Q: A proline lodged within a helix stands out in this site on SdhE, an FAD assembly factor from Kangiella.

The target sequence is: MTDEQLKKLHWASRRGMLELDVVLIPYLEEEACQFDDAKSAEYATFLEQDDPDLYAWIMGYETPKPEFEGFVIAIKEFINKKIK

The starting nanobody is: EVQLVESGGGLVQPGGSLRLSCAASGVTSSFNVMGWFRQAPGKGREFVATHLRFGDYTRTNYADSVKGRFTISRDNAGNSVYLQMNSLRAEDTAVYYCLFLEVIVDGGIEMYRYWGQGTQVTVSS

Co-folded model of the target and the binder:
Amino acid sequence: MTDEQLKKLHWASRRGMLELDVVLIPYLEEEACQFDDAKSAEYATFLEQDDPDLYAWIMGYETPKPEFEGFVIAIKEFINKKIK
Amino acid sequence: EVQLVESGGGLVQPGGSLRLSCAASGVTSSFNVMGWFRQAPGKGREFVATHLRFGDYTRTNYADSVKGRFTISRDNAGNSVYLQMNSLRAEDTAVYYCLFLEVIVDGGIEMYRYWGQGTQVTVSS
């Protein structure tokens, strides 16, 4: 992806909700920044979801929409790898 | 549970400097945020600065209004956070609250937000 596309994703990852920022920003900087154009577009759509939904999915309080399940799983795995 | 003790507030002249400290006890996680928010009279609580620790990943973040004047740092043990405030202005007058966000990863993800009781910073001639 281009530098401009990455800047847009970085801005979208910054939610103003601390609990989401601490997950989404590191995930972008270390993992999602390497996505190809197609996956970057899908990820942008994921980041357009509302904060309460993203929070509930990542925390495991609710099942994510099927189209976003892969991203939620990947984010949770990223967190587990970093903390081990 | 995490407990926070803030210090370093006070009265200072415009252009002066002040250093806030926040000591956290009960910290067991290597995934946490320490930082500072502030609240001026009649206003909501406003983000100032954060220091994220996430394994070996670290990241600092600053509100635009304080960039270049304030510096957040954390001691080597990660149990204390500091806010060095330089070139202070009247608009920096507020109660400054230490924030701790603890992230616990144990089969799932749990997040706990803790606040200090606040320390007053007053910038006045």

How do they meet?

A: That proline, target P26, lies against the binder's F54 and Y57 in CDR2, numbering sequentially along each chain rather than by an antibody scheme. Nonpolar binder side chains cover target L18, V22, M59, I79 and I83, while salt bridges reach target E19, E29 and K82. All structures and binding effects here are computed predictions, not experimental findings.

Q: Call the best design so far the parent sequence. In the first trial, would the swap I109->E count as affinity-maturing?

A: No, it erodes predicted affinity. In CDR3, I109 rests against target M59 and I79, and the variant has no reliable bound structure. Placing a charge against those nonpolar side chains is probably costly.

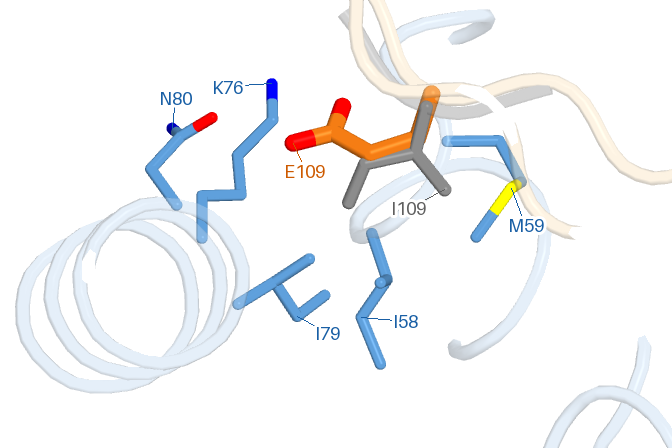
I109->E is shown near target M59 and I79, with the old side chain gray, the new one orange and target residues blue. These views use one predicted model apiece and draw its polar contacts as dashes; the description keeps to bonds found in a majority of the models.

Q: Is the nanobody a worse binder than the parent sequence after F54->W and L101->F?

A: Yes, it is predicted to bind worse. F54 nestles among target P26, F78, I79, K82 and I83, while L101 in CDR3 covers target L18, E19 and V22. The variant cannot be placed with confidence. Both swaps add bulk, so crowding is plausible at either position.

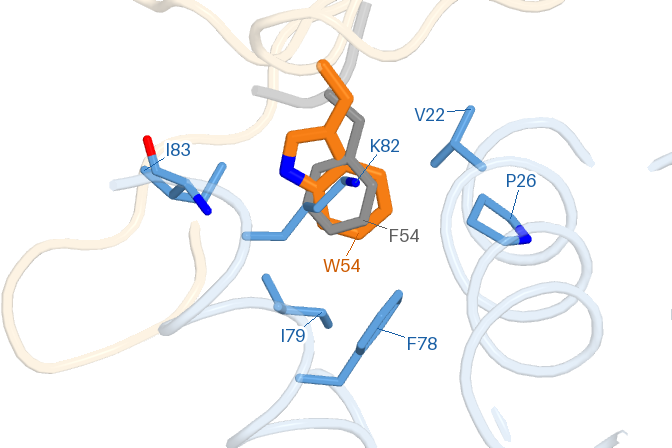
F54->W is shown with target P26, F78, I79, K82 and I83.

Q: Does Y57->L confer improved recognition of the target?

A: No, modelled recognition is about the same, and the parent sequence stays. Tyrosine lies against target P26 and E30 and hydrogen-bonds to target E29, whereas leucine only grazes the first two. Those contacts seem dispensable in this background.

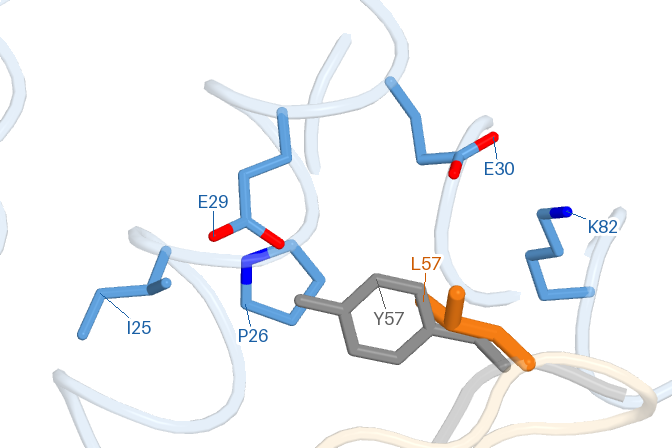
Y57->L is shown beside target P26, E29 and E30.

Q: Does M111->I improve binding?

A: No, it makes predicted binding worse. M111 in CDR3 fits against target E19 and M59, and no dependable pose emerges with isoleucine. A flexible, unbranched side chain may suit this space better than one that branches near the backbone.

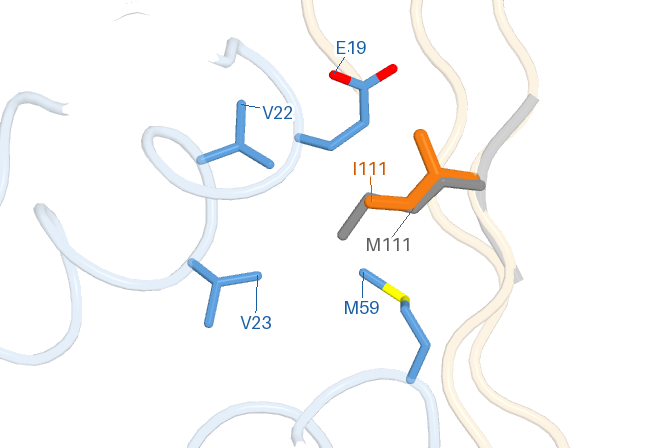
M111->I is shown with target E19, V22, V23 and M59.

Q: Is the variant with R59->M, L99->T and M111->L an improvement or a regression?

A: A predicted regression. In the parent sequence, R59 in CDR2 touches target I25 and pairs with target E29, L99 in CDR3 covers target L18, and M111 meets target E19 and M59. The variant's placement is uncertain, and the lost charge, the more polar threonine and the branched leucine cannot be judged separately.

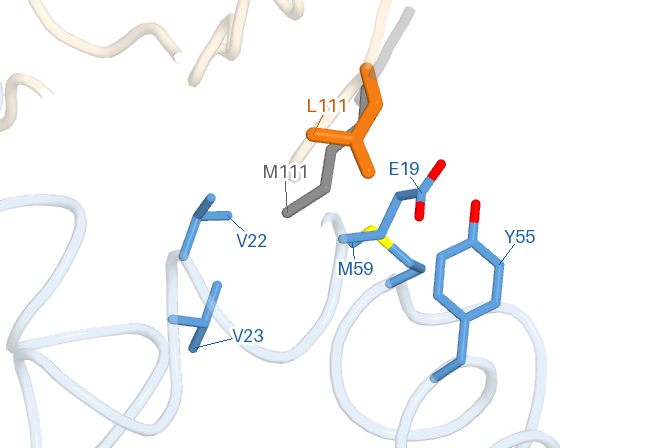
M111->L is shown among target E19, V22, Y55 and M59.

Q: Do S30->N, F31->A and F54->V make this a weaker binder?

A: No, a far stronger one by prediction, and it becomes the parent sequence. In CDR1, N30 settles against target I83, which serine only brushes, while A31 keeps that same neighbor but gives up target V22 and I79. V54 retains only target P26 and K82.

Elsewhere, binder V103 gains target V22 and binder I109 gains target K76. Binder V33 leaves target L18, binder R59 leaves target I25, and binder D56 nears the like-charged target E30. Removing two bulky rings may let the loops seat better, though no single swap can claim the gain.

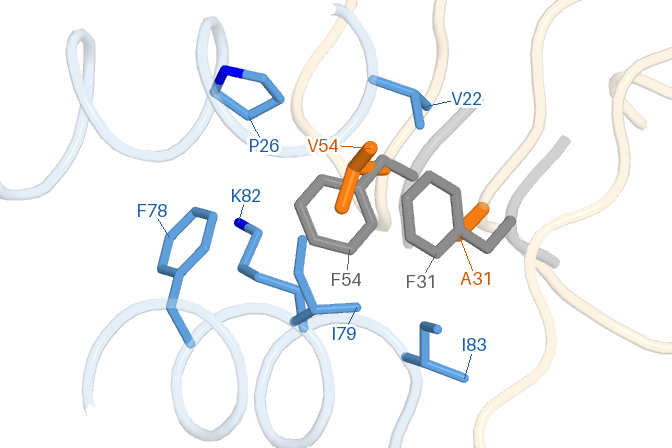
F54->V and F31->A are shown with target V22, P26, I79, K82 and I83.

Q: Would N30->S with R59->S be considered affinity-maturing?

A: Yes, predicted affinity rises greatly, and both swaps carry forward. The restored S30 hydrogen-bonds to the backbone of target K82 and I83. S59 gives up the salt bridge to target E29, but also removes a positive charge from beside target R14, which it scarcely touches.

Binder F37 and T50 now reach target L18, and binder Y57 reaches target I25. Binder D56 parts from both target E30 and its salt-bridge partner, target K82. Relief of charge repulsion is a plausible contributor.

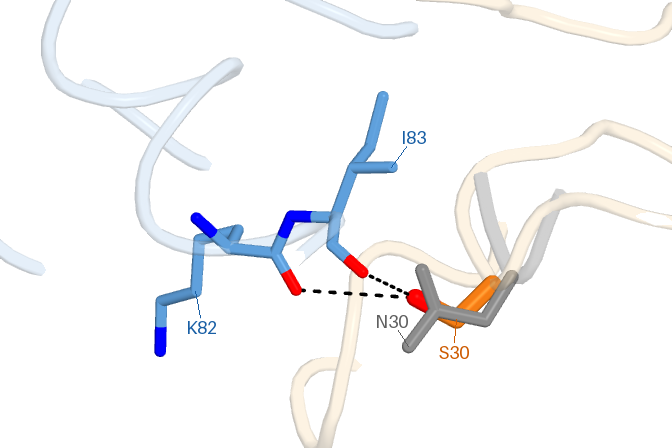
N30->S is shown beside target K82 and I83.

Q: Is the nanobody a worse binder after G55->L?

A: Yes, it is expected to bind far worse. This CDR2 glycine skims target K82, and leucine presses against it. Binder L52 shifts from target P26 to target D21, and binder I109 loses target K76. The loop may need glycine's backbone freedom more than it needs an added contact.

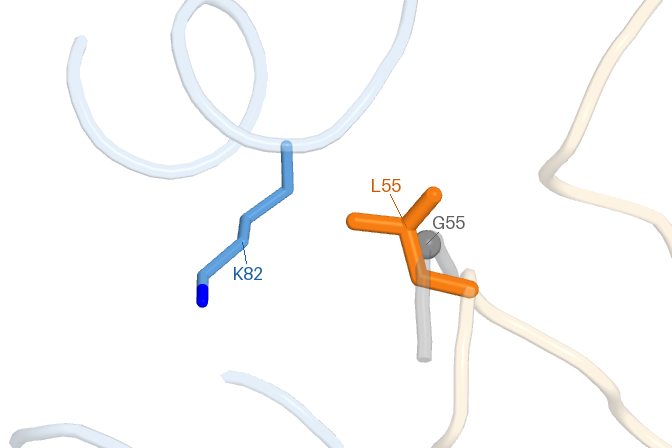
G55->L is shown next to target K82.

Q: Do Y57->I, L101->H and V105->L improve recognition?

A: No, computed recognition worsens sharply. I57 trades target I25 for target E30. H101 keeps target L18 and E19, and L105 in CDR3 keeps target N80 and I83. Binder F37 and T50 lose target L18, although new hydrogen bonds form to target R14. Poorer nonpolar cover of L18 might matter, but this trial isolates no cause.

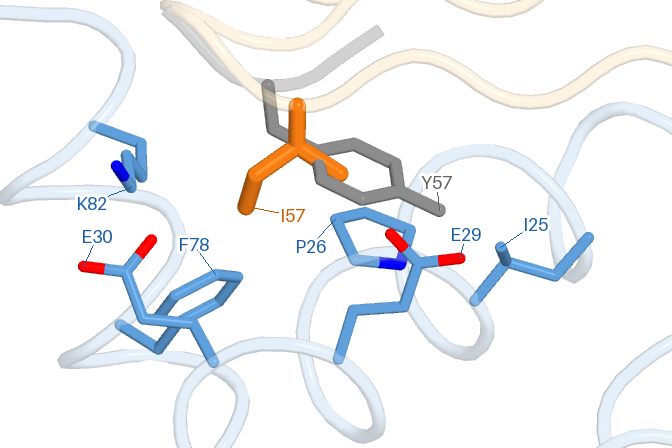
Y57->I is shown with target I25, P26, E29 and E30.

Q: Does L52->I improve binding to the target?

A: Yes, predicted binding improves, making this the parent sequence. This CDR2 residue stays on target V22 and exchanges target P26 for target D21. Binder Y57 regains its hydrogen bond to target E29, and binder D56 its salt bridge to target K82, albeit near target E30 again. Contacts from binder Y57 to target I25 and binder I109 to target I79 lapse. The altered branching may position the loop more favorably.

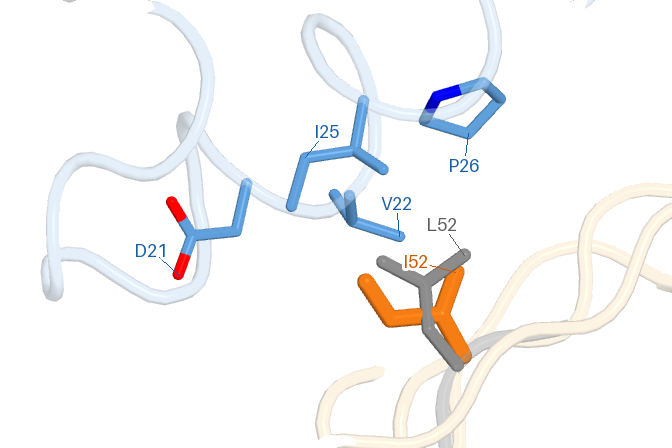
L52->I is shown among target D21, V22, I25 and P26.

Q: Taken together, are S30->R, Y57->P and V103->T an improvement or a regression?

A: A large regression in predicted binding. In the parent sequence, S30 now only brushes target K82 and I83, Y57 spans target P26, E29 and E30, and V103 in CDR3 rests on target V22. The variant has no trustworthy pose. Proline could distort CDR2, and threonine brings a hydroxyl to a nonpolar contact, but both explanations are conjecture.

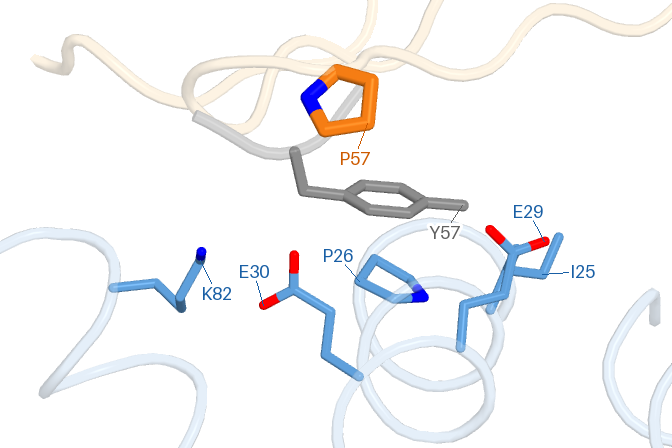
Y57->P is laid onto the parent sequence's pose, beside target P26, E29 and E30.

Q: Do S30->N and D56->L make the binder weaker?

A: Yes, weaker in the predictions. N30 turns a glancing contact into a hydrogen bond to the backbone of target K82. L56 in CDR2 escapes repulsion from target E30, but forfeits the K82 salt bridge and finds no lasting partner. Binder Y57 also loses its hydrogen bond to target E29. The polar losses may outweigh the gains.

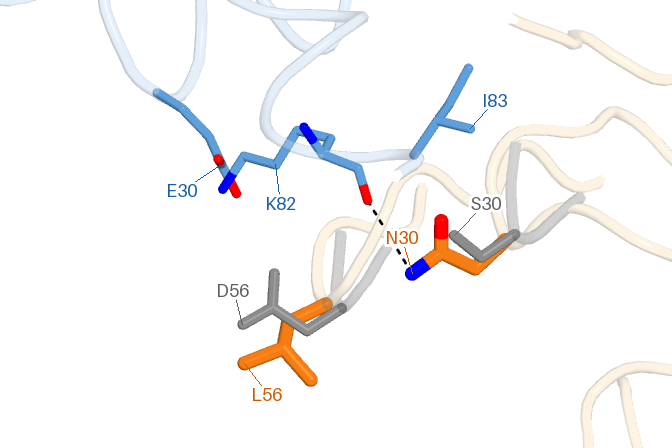
S30->N and D56->L are shown with target E30, K82 and I83.

Q: Would L101->N with I109->F mature affinity?

A: No, modelled affinity erodes severely. N101 hydrogen-bonds to target E19 but abandons leucine's contacts with target L18 and V22. F109 keeps target M59 and K76 and adds target I58 and I79. Binder A31 loses target I83, and binder M111 loses target V22. Uncovering the nonpolar patch, inserting a large ring, or both could be responsible.

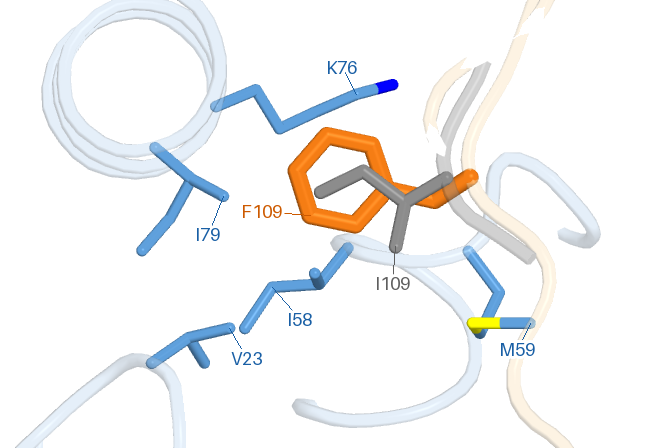
I109->F is shown among target I58, M59, K76 and I79.

Q: Does it bind worse than the parent sequence after N32->Y and V54->F?

A: Yes, it is computed to bind worse. Position 32 in CDR1 hardly reaches target V22 with either side chain. F54 adds target V23, F78, I79 and I83 to valine's contacts, yet binder D56 loses its salt bridge and binder Y57 its hydrogen bond. The ring may nudge its CDR2 neighbors out of place, though the tyrosine could also contribute.

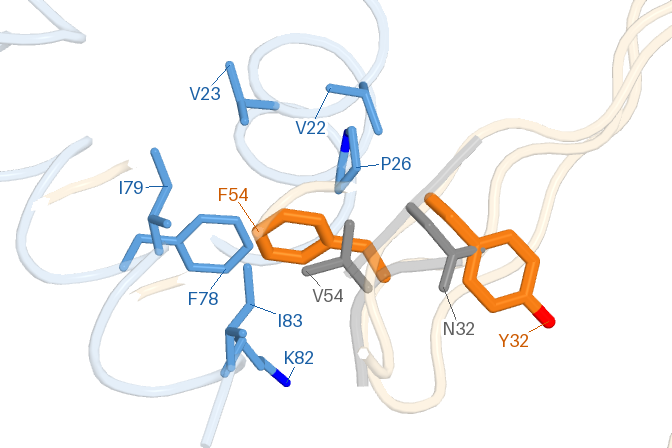
V54->F and N32->Y are shown with target V22, P26, F78, K82 and I83.

Q: Do D56->E, L99->I and R113->N confer better recognition?

A: No, predicted recognition worsens. E56 keeps the charge but loses the salt bridge to target K82. I99 retains only a faint touch on target L18, which binder F37 also leaves. In CDR3, N113 replaces a salt bridge to target E19 with a hydrogen bond. Each swap appears to loosen a contact, so any could contribute.

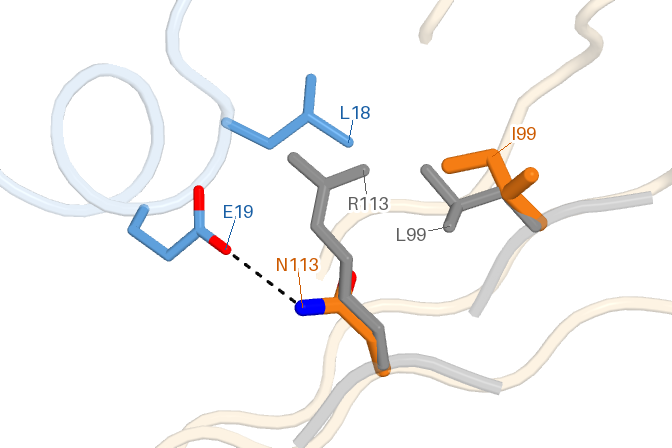
R113->N and L99->I are shown beside target L18 and E19.

Q: Does Y57->K improve binding?

A: No, it makes expected binding far worse. Despite the nearby acids, lysine forms no salt bridge and keeps only target E30, losing target P26 and E29. Binder D56 also loses its bridge to target K82. Since leucine is tolerated here in the starting design, the trouble may be the new charge, or a greater reliance on tyrosine in this background.

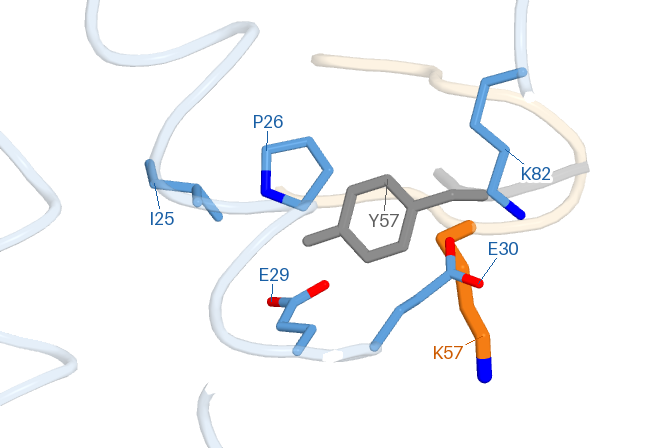
Y57->K is shown with target P26, E29, E30 and K82.

Q: Which design comes out best overall?

A: The one carrying F31->A, L52->I, F54->V and R59->S. It is predicted to bind far better than the start, with a confidently modelled interface.

Its sequence is: EVQLVESGGGLVQPGGSLRLSCAASGVTSSANVMGWFRQAPGKGREFVATHIRVGDYTSTNYADSVKGRFTISRDNAGNSVYLQMNSLRAEDTAVYYCLFLEVIVDGGIEMYRYWGQGTQVTVSS

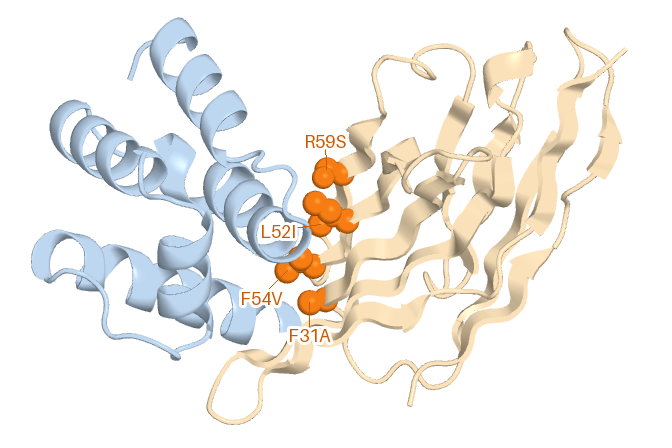
The whole final complex has the target pale blue, the binder pale orange and the side chains that differ from the start as orange spheres.

Q: What does this target want from a binder?

A: The predictions favor nonpolar cover of target L18 and V22, supplied chiefly by binder V33, F37, I52, L99, L101 and V103. Binder I109 and a flexible M111 cover target M59, while binder A31 and V105 meet target I83. Small side chains at binder positions 31 and 54 are favored as a pair, along with glycine at 55.

Around that core, the favored design pairs binder R113 with target E19, binder Y57 with target P26 and E29, and binder D56 with target K82, although one large predicted gain comes despite losing that last bridge. Near target R14, it uses neutral binder S59 and a hydrogen bond from framework N61.

The predictions discourage glutamate at binder position 109, lysine at 57, isoleucine at 111 and leucine at 55. They also disfavor the combinations that make binder positions 99, 101 or 103 more polar, or put large rings at 54 or 109, even when those rings touch more of the target.